The target was the STAS domain-containing protein from Novimethylophilus.

Target sequence: MALIEQQGQRLVIRGAMTVETVGTLLNESLPLLAADVEIDLGEVDDVDSSAISLMFEWLRLAQDRKVAVTYANLPSTMISLAKLYEVLEIIPQRAGAAH

Starting binder sequence: MSEEQKRRIKLAKKYLDAIEEDRKAAEKNGELAEEYYFAIGILLWIMKYILKFTEEEIEEAKKL

This is the structural model for those sequences.
């Protein structure tokens, strides 16, 4: 199960970002990528490699629409996947700082 | 061949393996086939346009 919720200039993703949910997340996100957004992944609790694919599709759509997308609060599993595929440094992030 | 080039070739292999796993999964699960093909397309796009693997790097990766 996955949910996408708009909170002003933030899009909050909850639940799974997996092969089973990426189609729904993409379709529901299309009208929400109309202005600069921060995509908050802090409530994502299940990922597979298709999560990386979806993140890059959102970046591609943002580039096409000339809007900025940044990511926040990547789960540790997603960070591990992005490191495995050596794309972590390419993903635009607004990291939540630990104090 | 430089150590960086060797790393890039191994990375390309990781992508090719992921693509092959997704292709096999799509053949086994027709209900999710479109989702697997979506994932494959983006992995190929990352390889070509983001990481910009050369044809030589891809061919070397296939030999691994």
């Amino acid at each position: 199960m996955a949910l996408i919720e708009q909170q002003g200039q933030r899009l909050v993703i909850r639940g799974a970002m997996t092969v089973e949910t990426v189609g729904t997340l993409l379709n529901e996100s299309l009208p929400l990528l109309a202005a600069d957004v921060e995509i908050d992944l802090g409530e994502v609790d299940d990922v597979d490699s298709s999560a990386i694919s979806l993140m890059f599709e959102w970046l591609r759509l943002a580039q096409d629409r000339k809007v900025a997308v940044t990511y926040a609060n990547l789960p540790s599993t997603m960070i591990s996947l992005a490191k495995l595929y050596e794309v972590l440094e390419i993903i635009p992030q607004r990291a939540g700082a630990a104090h | 061949m430089s150590e960086e080039q060797k790393r890039r070739i191994k990375l390309a292999k990781k992508y090719l393996d992921a693509i092959e796993e997704d292709r096999k999964a799509a053949e086994k699960n027709g209900e999710l086939a479109e989702e697997y093909y979506f994932a494959i397309g983006i992995l190929l796009w990352i390889m070509k346009y983001i990481l910009k693997f050369t044809e030589e790097e891809i061919e070397e990766a296939k030999k691994l």

All structures and binding effects described here were predicted by computation, not measured.

## Design 1: L11->M

Binder L11, in the first helix, lay against target Y85 and E86. With L11->M, the binder was predicted to bind much less tightly. No reliable bound arrangement emerged, so the methionine's contacts were unknown. Methionine is also hydrophobic, but its flexible, unbranched chain may have fitted this spot less well. The starting design was retained.

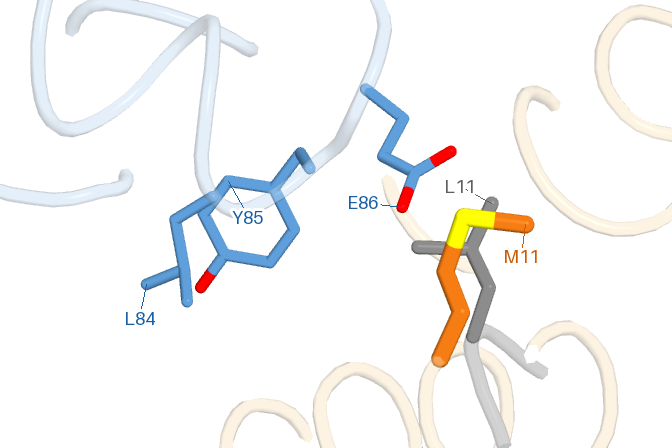
Close-up of binder L11->M near target L84, Y85 and E86, with the old side chain gray, the new one orange and target residues blue. In every panel, a dashed line is a polar contact in that particular model; the text counts only contacts that most of the models share.

## Design 2: L11->M and L32->W

The same edit at binder L11 was paired with L32->W, in the loop between the helices, where the leucine touched target E20. Once both were introduced, the predicted interaction weakened relative to the starting design. The loss was smaller than with L11->M alone, but the placement of the binder was again uncertain, leaving no contacts to explain the difference. Neither edit was kept.

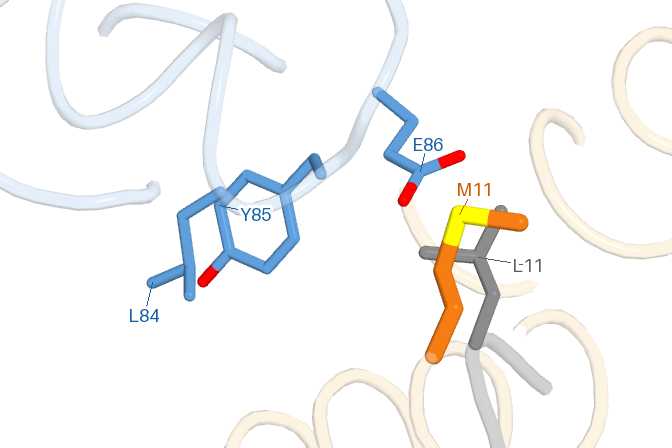
Binder L11->M beside target L84, Y85 and E86.

## Design 3: F38->L and I46->M

In the binder's second helix, F38 covered target V22, L26, S53, L54 and E57, while I46 met target F56. Carrying F38->L and I46->M, the binder was expected to attach about as firmly as the starting design, which stayed in place. Binder M46 still reached target F56, but L38 only grazed target L26, and the backbone of binder A39 lost its hydrogen bond to target S53. The contacts did not explain why these losses cost so little.

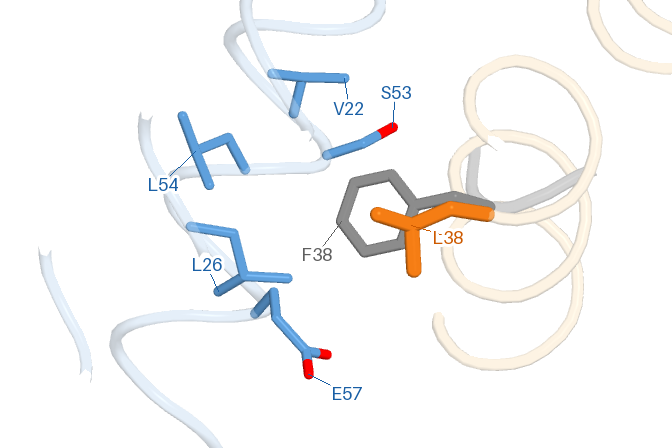
Binder F38->L with target V22, L26, S53, L54 and E57.

## Design 4: A39->L

Binder A39, in the second helix, hydrogen-bonded through its backbone to target S53. The A39->L variant was predicted to bind much more tightly than the starting design and became the best design so far. The leucine rested against target V19 and S50. Binder K14 also gained a hydrogen bond to the backbone of target L84, and binder E35 reached target V22. The larger hydrophobic side chain probably buried surface that alanine was too short to cover.

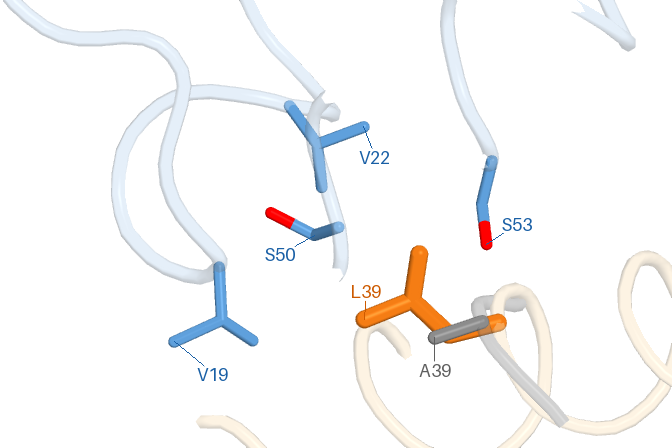
Binder A39->L among target V19, V22, S50 and S53.

## Design 5: R7->N and I50->N

Binder R7, in the first helix, formed a salt bridge with target E86, and binder I50, in the second, lay against target F56 and I90. With R7->N and I50->N, computed binding was far weaker than for the best design so far, and both were discarded. No dependable complex was obtained. Asparagine supplies neither arginine's charge nor isoleucine's nonpolar surface, so either edit, or both, could have been responsible.

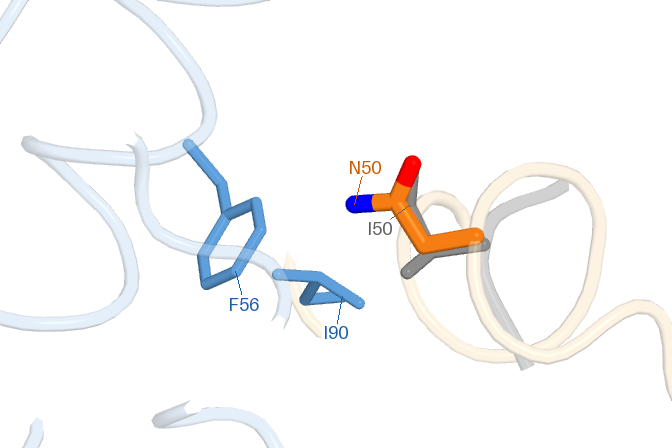
Binder I50->N next to target F56 and I90.

## Design 6: E21->K

Binder E21, in the first helix, had no lasting contact with the target. Once E21->K was introduced, the modelled interaction persisted at about the strength of the best design so far. The lysine also stayed clear of the target, which probably explained why reversing the charge mattered so little. The edit was not adopted.

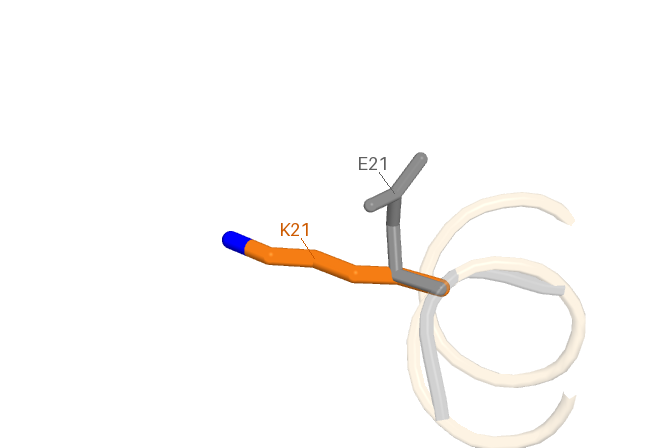
Binder E21->K, with no target residue near enough to be drawn.

## Design 7: W45->Y

Binder W45, in the second helix, leaned on target F56 and R60. Carrying W45->Y, the binder was predicted to attach about as firmly as the best design so far, which remained unchanged. Tyrosine kept the contact with target R60 but not with F56. Either aromatic ring can lie against an arginine, and tryptophan's extra reach apparently added little here.

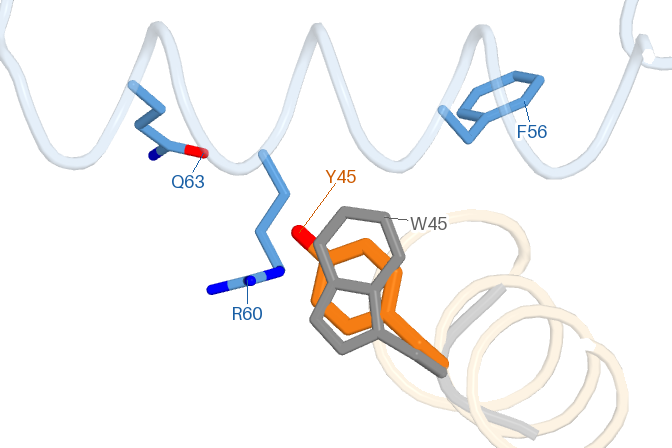
Binder W45->Y with target F56, R60 and Q63.

## Design 8: I42->H

Binder I42, midway along the second helix, touched target S53. The I42->H variant was predicted to bind far less tightly than the best design so far and was dropped. Its position on the target could not be established. A rigid, polar ring may have been hard to accommodate so close to the target helix.

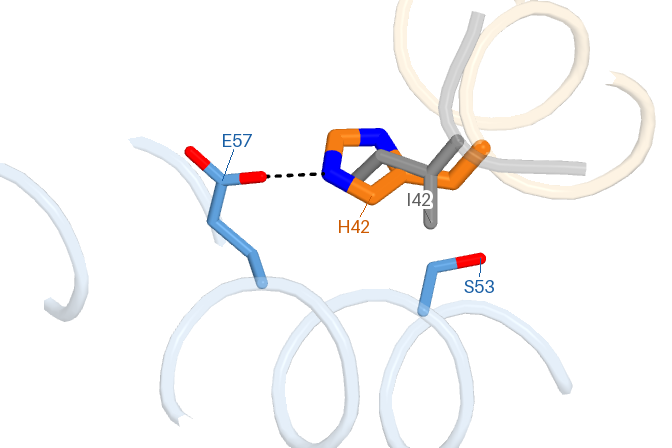
Binder I42->H facing target S53 and E57.

## Design 9: L11->D and Y36->F

Binder L11 sat against target Y85 and E86, and binder Y36, in the second helix, against target V19. With L11->D and Y36->F, predicted binding fell far below that of the best design so far, and neither edit was retained. There was no trustworthy bound structure. Aspartate would place a negative charge beside target E86 and remove nonpolar contact, a plausible cause, although the loss of the tyrosine hydroxyl was not tested separately.

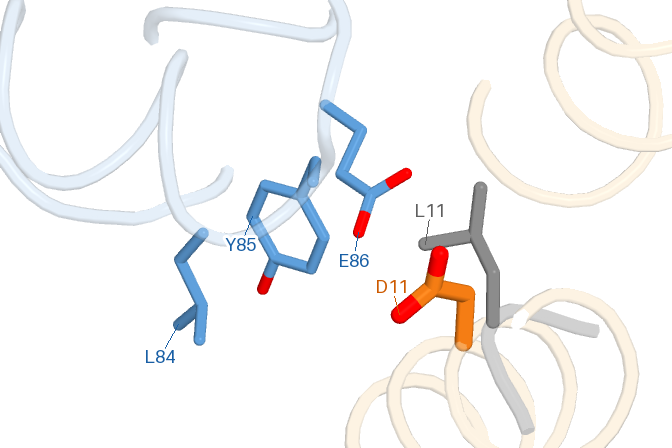
Binder L11->D near target L84, Y85 and E86.

## Design 10: K14->L and I42->A

Binder K14, in the first helix, touched target L84 and Y85 and hydrogen-bonded to the backbone of L84, while binder I42 met target S53. Once K14->L and I42->A were introduced, the predicted interaction strengthened, making this the best design so far.

The binder shifted on the target. Its L14 lay against target L84 and Y85 without the hydrogen bond, and its A42 now faced target F56 and E57. Binder D22 gained hydrogen bonds to target S50 and S53, and binder L32 moved from target E20 to G23. Binder A18 left target Y85, and binder E35 left target V22. Leucine may have suited its hydrophobic neighbours while alanine allowed a closer approach, but this design alone could not apportion the gain.

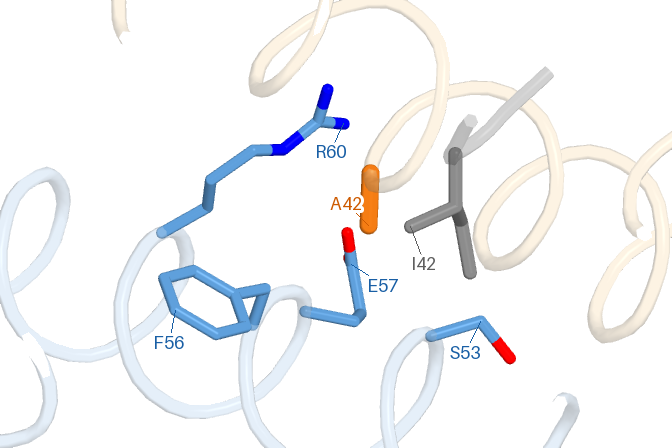
Binder I42->A with target S53, F56, E57 and R60.

## Design 11: L39->A and W45->Y

Binder L39 now nestled among target V22, L26, S53, L54 and E57, and binder W45 touched target F56 and R60. Carrying L39->A and W45->Y, the binder was expected to attach much less firmly than the best design so far, so both were rejected.

Binder A39 merely brushed target S53, and Y45 made no persistent contact. Binder F38 moved onto target V22, L26 and S53, while the hydrogen bonds of binder D22 and the contact of binder L32 with target G23 disappeared. Designs 4 and 7 pointed to the missing leucine as the main cause, although W45->Y had been tested alone only before the binder shifted.

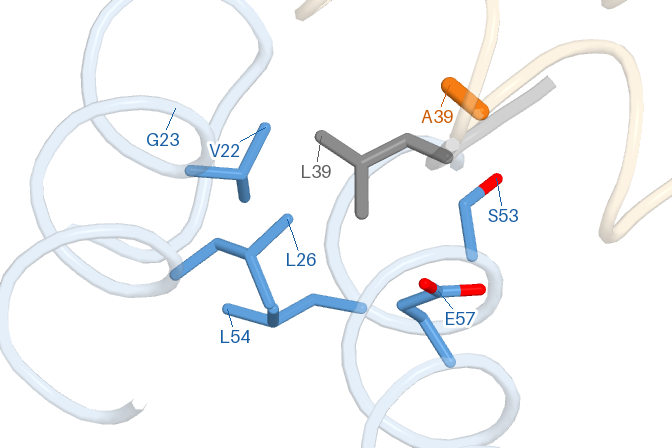
Binder L39->A among target V22, G23, L26, S53, L54 and E57.

## Design 12: Y36->L and L43->F

In the second helix, binder Y36 touched target V19, V22 and G23 and hydrogen-bonded to the backbone of V19 and G23, while binder L43 met target S53. The variant with Y36->L and L43->F was predicted to bind less tightly than the best design so far and was set aside.

Binder L36 only skimmed target V19, whereas F43 reached target I52, S53 and Y85. Binder F38 gained contacts, but D22 again lost its hydrogen bonds and L32 left target G23. Leucine's side chain cannot replace tyrosine's hydrogen bonding, and the phenylalanine may have displaced the helix; the effects were not separated.

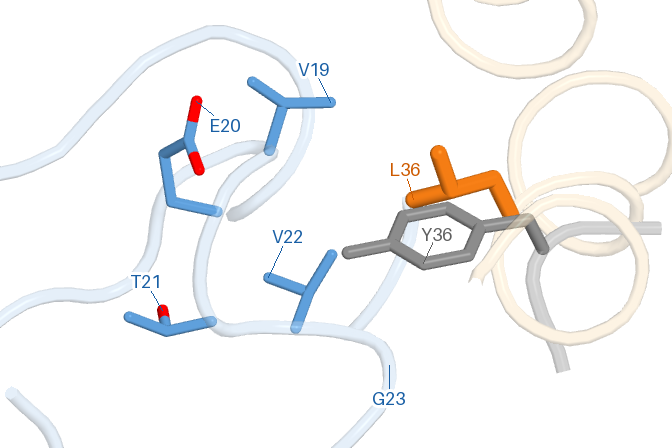
Binder Y36->L beside target V19, E20, T21, V22 and G23.

## Design 13: L14->K

Binder L14 rested on target L84 and Y85. With L14->K, the binder was predicted to bind much less tightly than the best design so far, and leucine was kept. Lysine touched only target L84. Binder A42 gained contact with target S53, while binder D22 lost its hydrogen bond to that serine. This reversal isolated position 14 and suggested that leucine contributed substantially to design 10, probably by covering hydrophobic surface without bringing a charge.

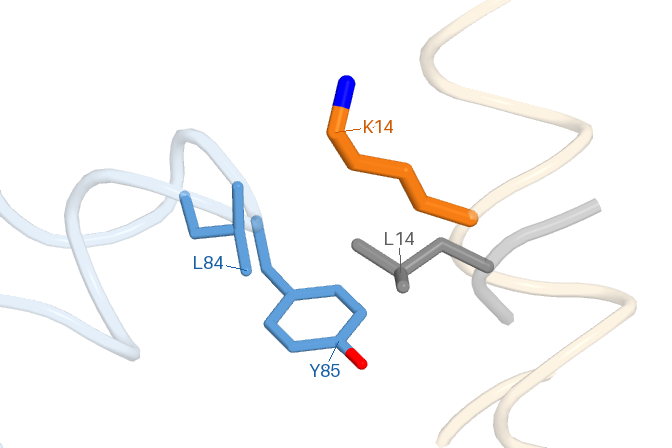
Binder L14->K against target L84 and Y85.

## Design 14: L11->F

Binder L11 still lay against target Y85 and E86. Once L11->F was introduced, the computed interaction weakened sharply relative to the best design so far, and the edit was discarded. Phenylalanine touched the same residues, while binder L32 gained target T24 and binder E35 lost a hydrogen bond to target N27. These changes did not fully explain the large loss. Since methionine had also fared poorly, the site probably required leucine's size and shape as well as its hydrophobicity.

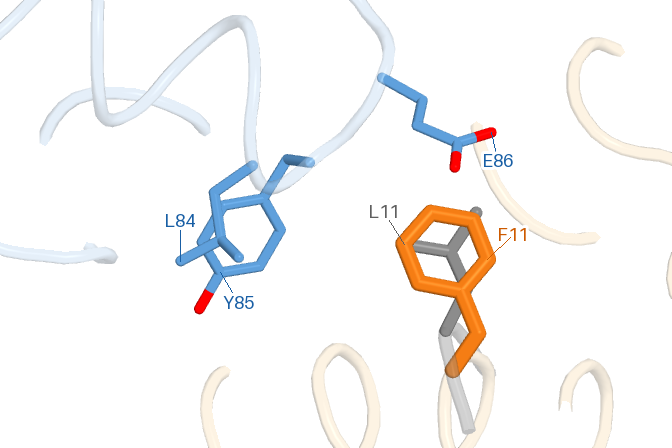
Binder L11->F with target L84, Y85 and E86.

## Design 15: A42->L

Binder A42 faced target F56 and E57. Carrying A42->L, the binder was predicted to attach far less firmly than the best design so far, and alanine stayed. Leucine met target S53 and E57, and the binder shifted. Binder L32 returned from target G23 to E20, binder E35 and F38 reached target V22 and L26 respectively, and binder D22 lost its hydrogen bonds. Bulk at position 42 probably obstructed the arrangement adopted in design 10, although the earlier arrangement had tolerated isoleucine.

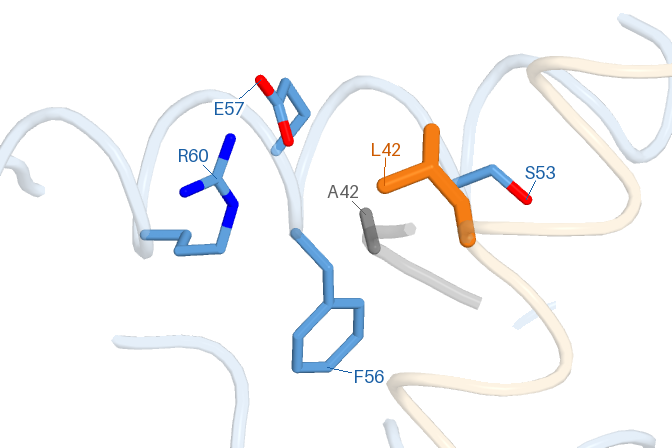
Binder A42->L facing target S53, F56, E57 and R60.

## Design 16: D22->L

Binder D22, in the first helix, hydrogen-bonded to target S50 and S53. The D22->L variant was predicted to bind more tightly and became the best design so far.

Leucine made only light contact with target V19, V22, S50 and S53. The backbone of binder L39 gained a hydrogen bond to target S53, and binder A42 reached target R60. Contacts were lost between binder Y36 and target V22, binder L39 and target E57, and binder W45 and target F56. The aspartate's hydrogen bonds may not have repaid the cost of partly burying a charge near the target's valines.

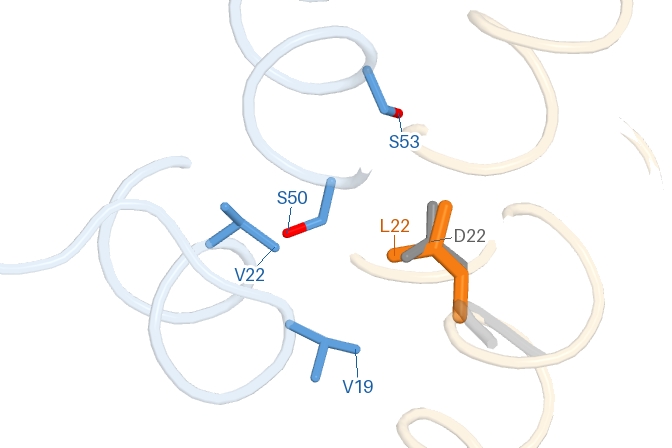
Binder D22->L near target V19, V22, S50 and S53.

## Design 17: F38->S

Binder F38 by now only brushed target L26, E57 and R60. With F38->S, the binder was predicted to bind about as tightly as the best design so far, and the edit was not adopted. Serine touched target E57, and binder A42 lost contact with target R60. The ring was apparently dispensable, consistent with design 3.

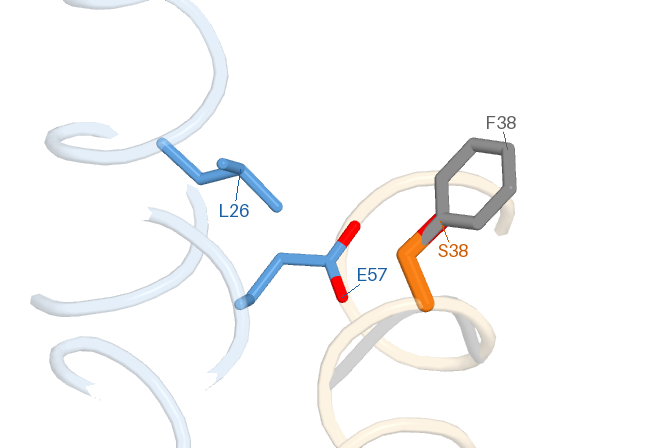
Binder F38->S beside target L26 and E57.

## Final design and target preferences

Design 16 was the best overall, combining K14->L, D22->L, A39->L and I42->A. It was predicted to bind far more tightly than the starting design, with a confidently modelled interface.

Final binder sequence: MSEEQKRRIKLAKLYLDAIEELRKAAEKNGELAEEYYFLIGALLWIMKYILKFTEEEIEEAKKL

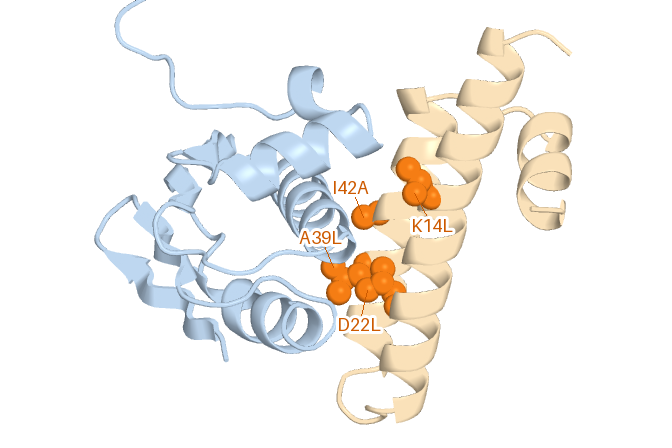
The final complex, with the target pale blue, the binder pale orange and side chains that differ from the start shown as orange spheres.

Against target L84, Y85 and E86, the predictions favored leucine at binder positions 11 and 14. They disfavored methionine, phenylalanine and probably aspartate at 11, and lysine at 14. Alongside these, binder R7 formed a salt bridge with target E86 and binder Y15 hydrogen-bonded to the backbone of target Y85, though neither was tested alone.

At the hydrophobic patch around target V22, L26 and L54, the predictions favored leucine over alanine at binder position 39, and nearby, leucine over aspartate at 22. They favored a small residue at 42, facing target F56, E57 and R60, where leucine and, earlier, histidine were costly.

Paired edits gave weaker support for keeping binder Y36, which hydrogen-bonded to the backbone of target V19 and G23, binder L43 against target S53, and hydrophobic binder I50 against target I90. Binder positions 21 and 38 tolerated change, as did 45 and 46 in the earlier arrangement. Overall, the predictions favored well-fitted aliphatic side chains at binder positions 11, 14 and 39, no charge at 14 or 22, and little bulk at 42.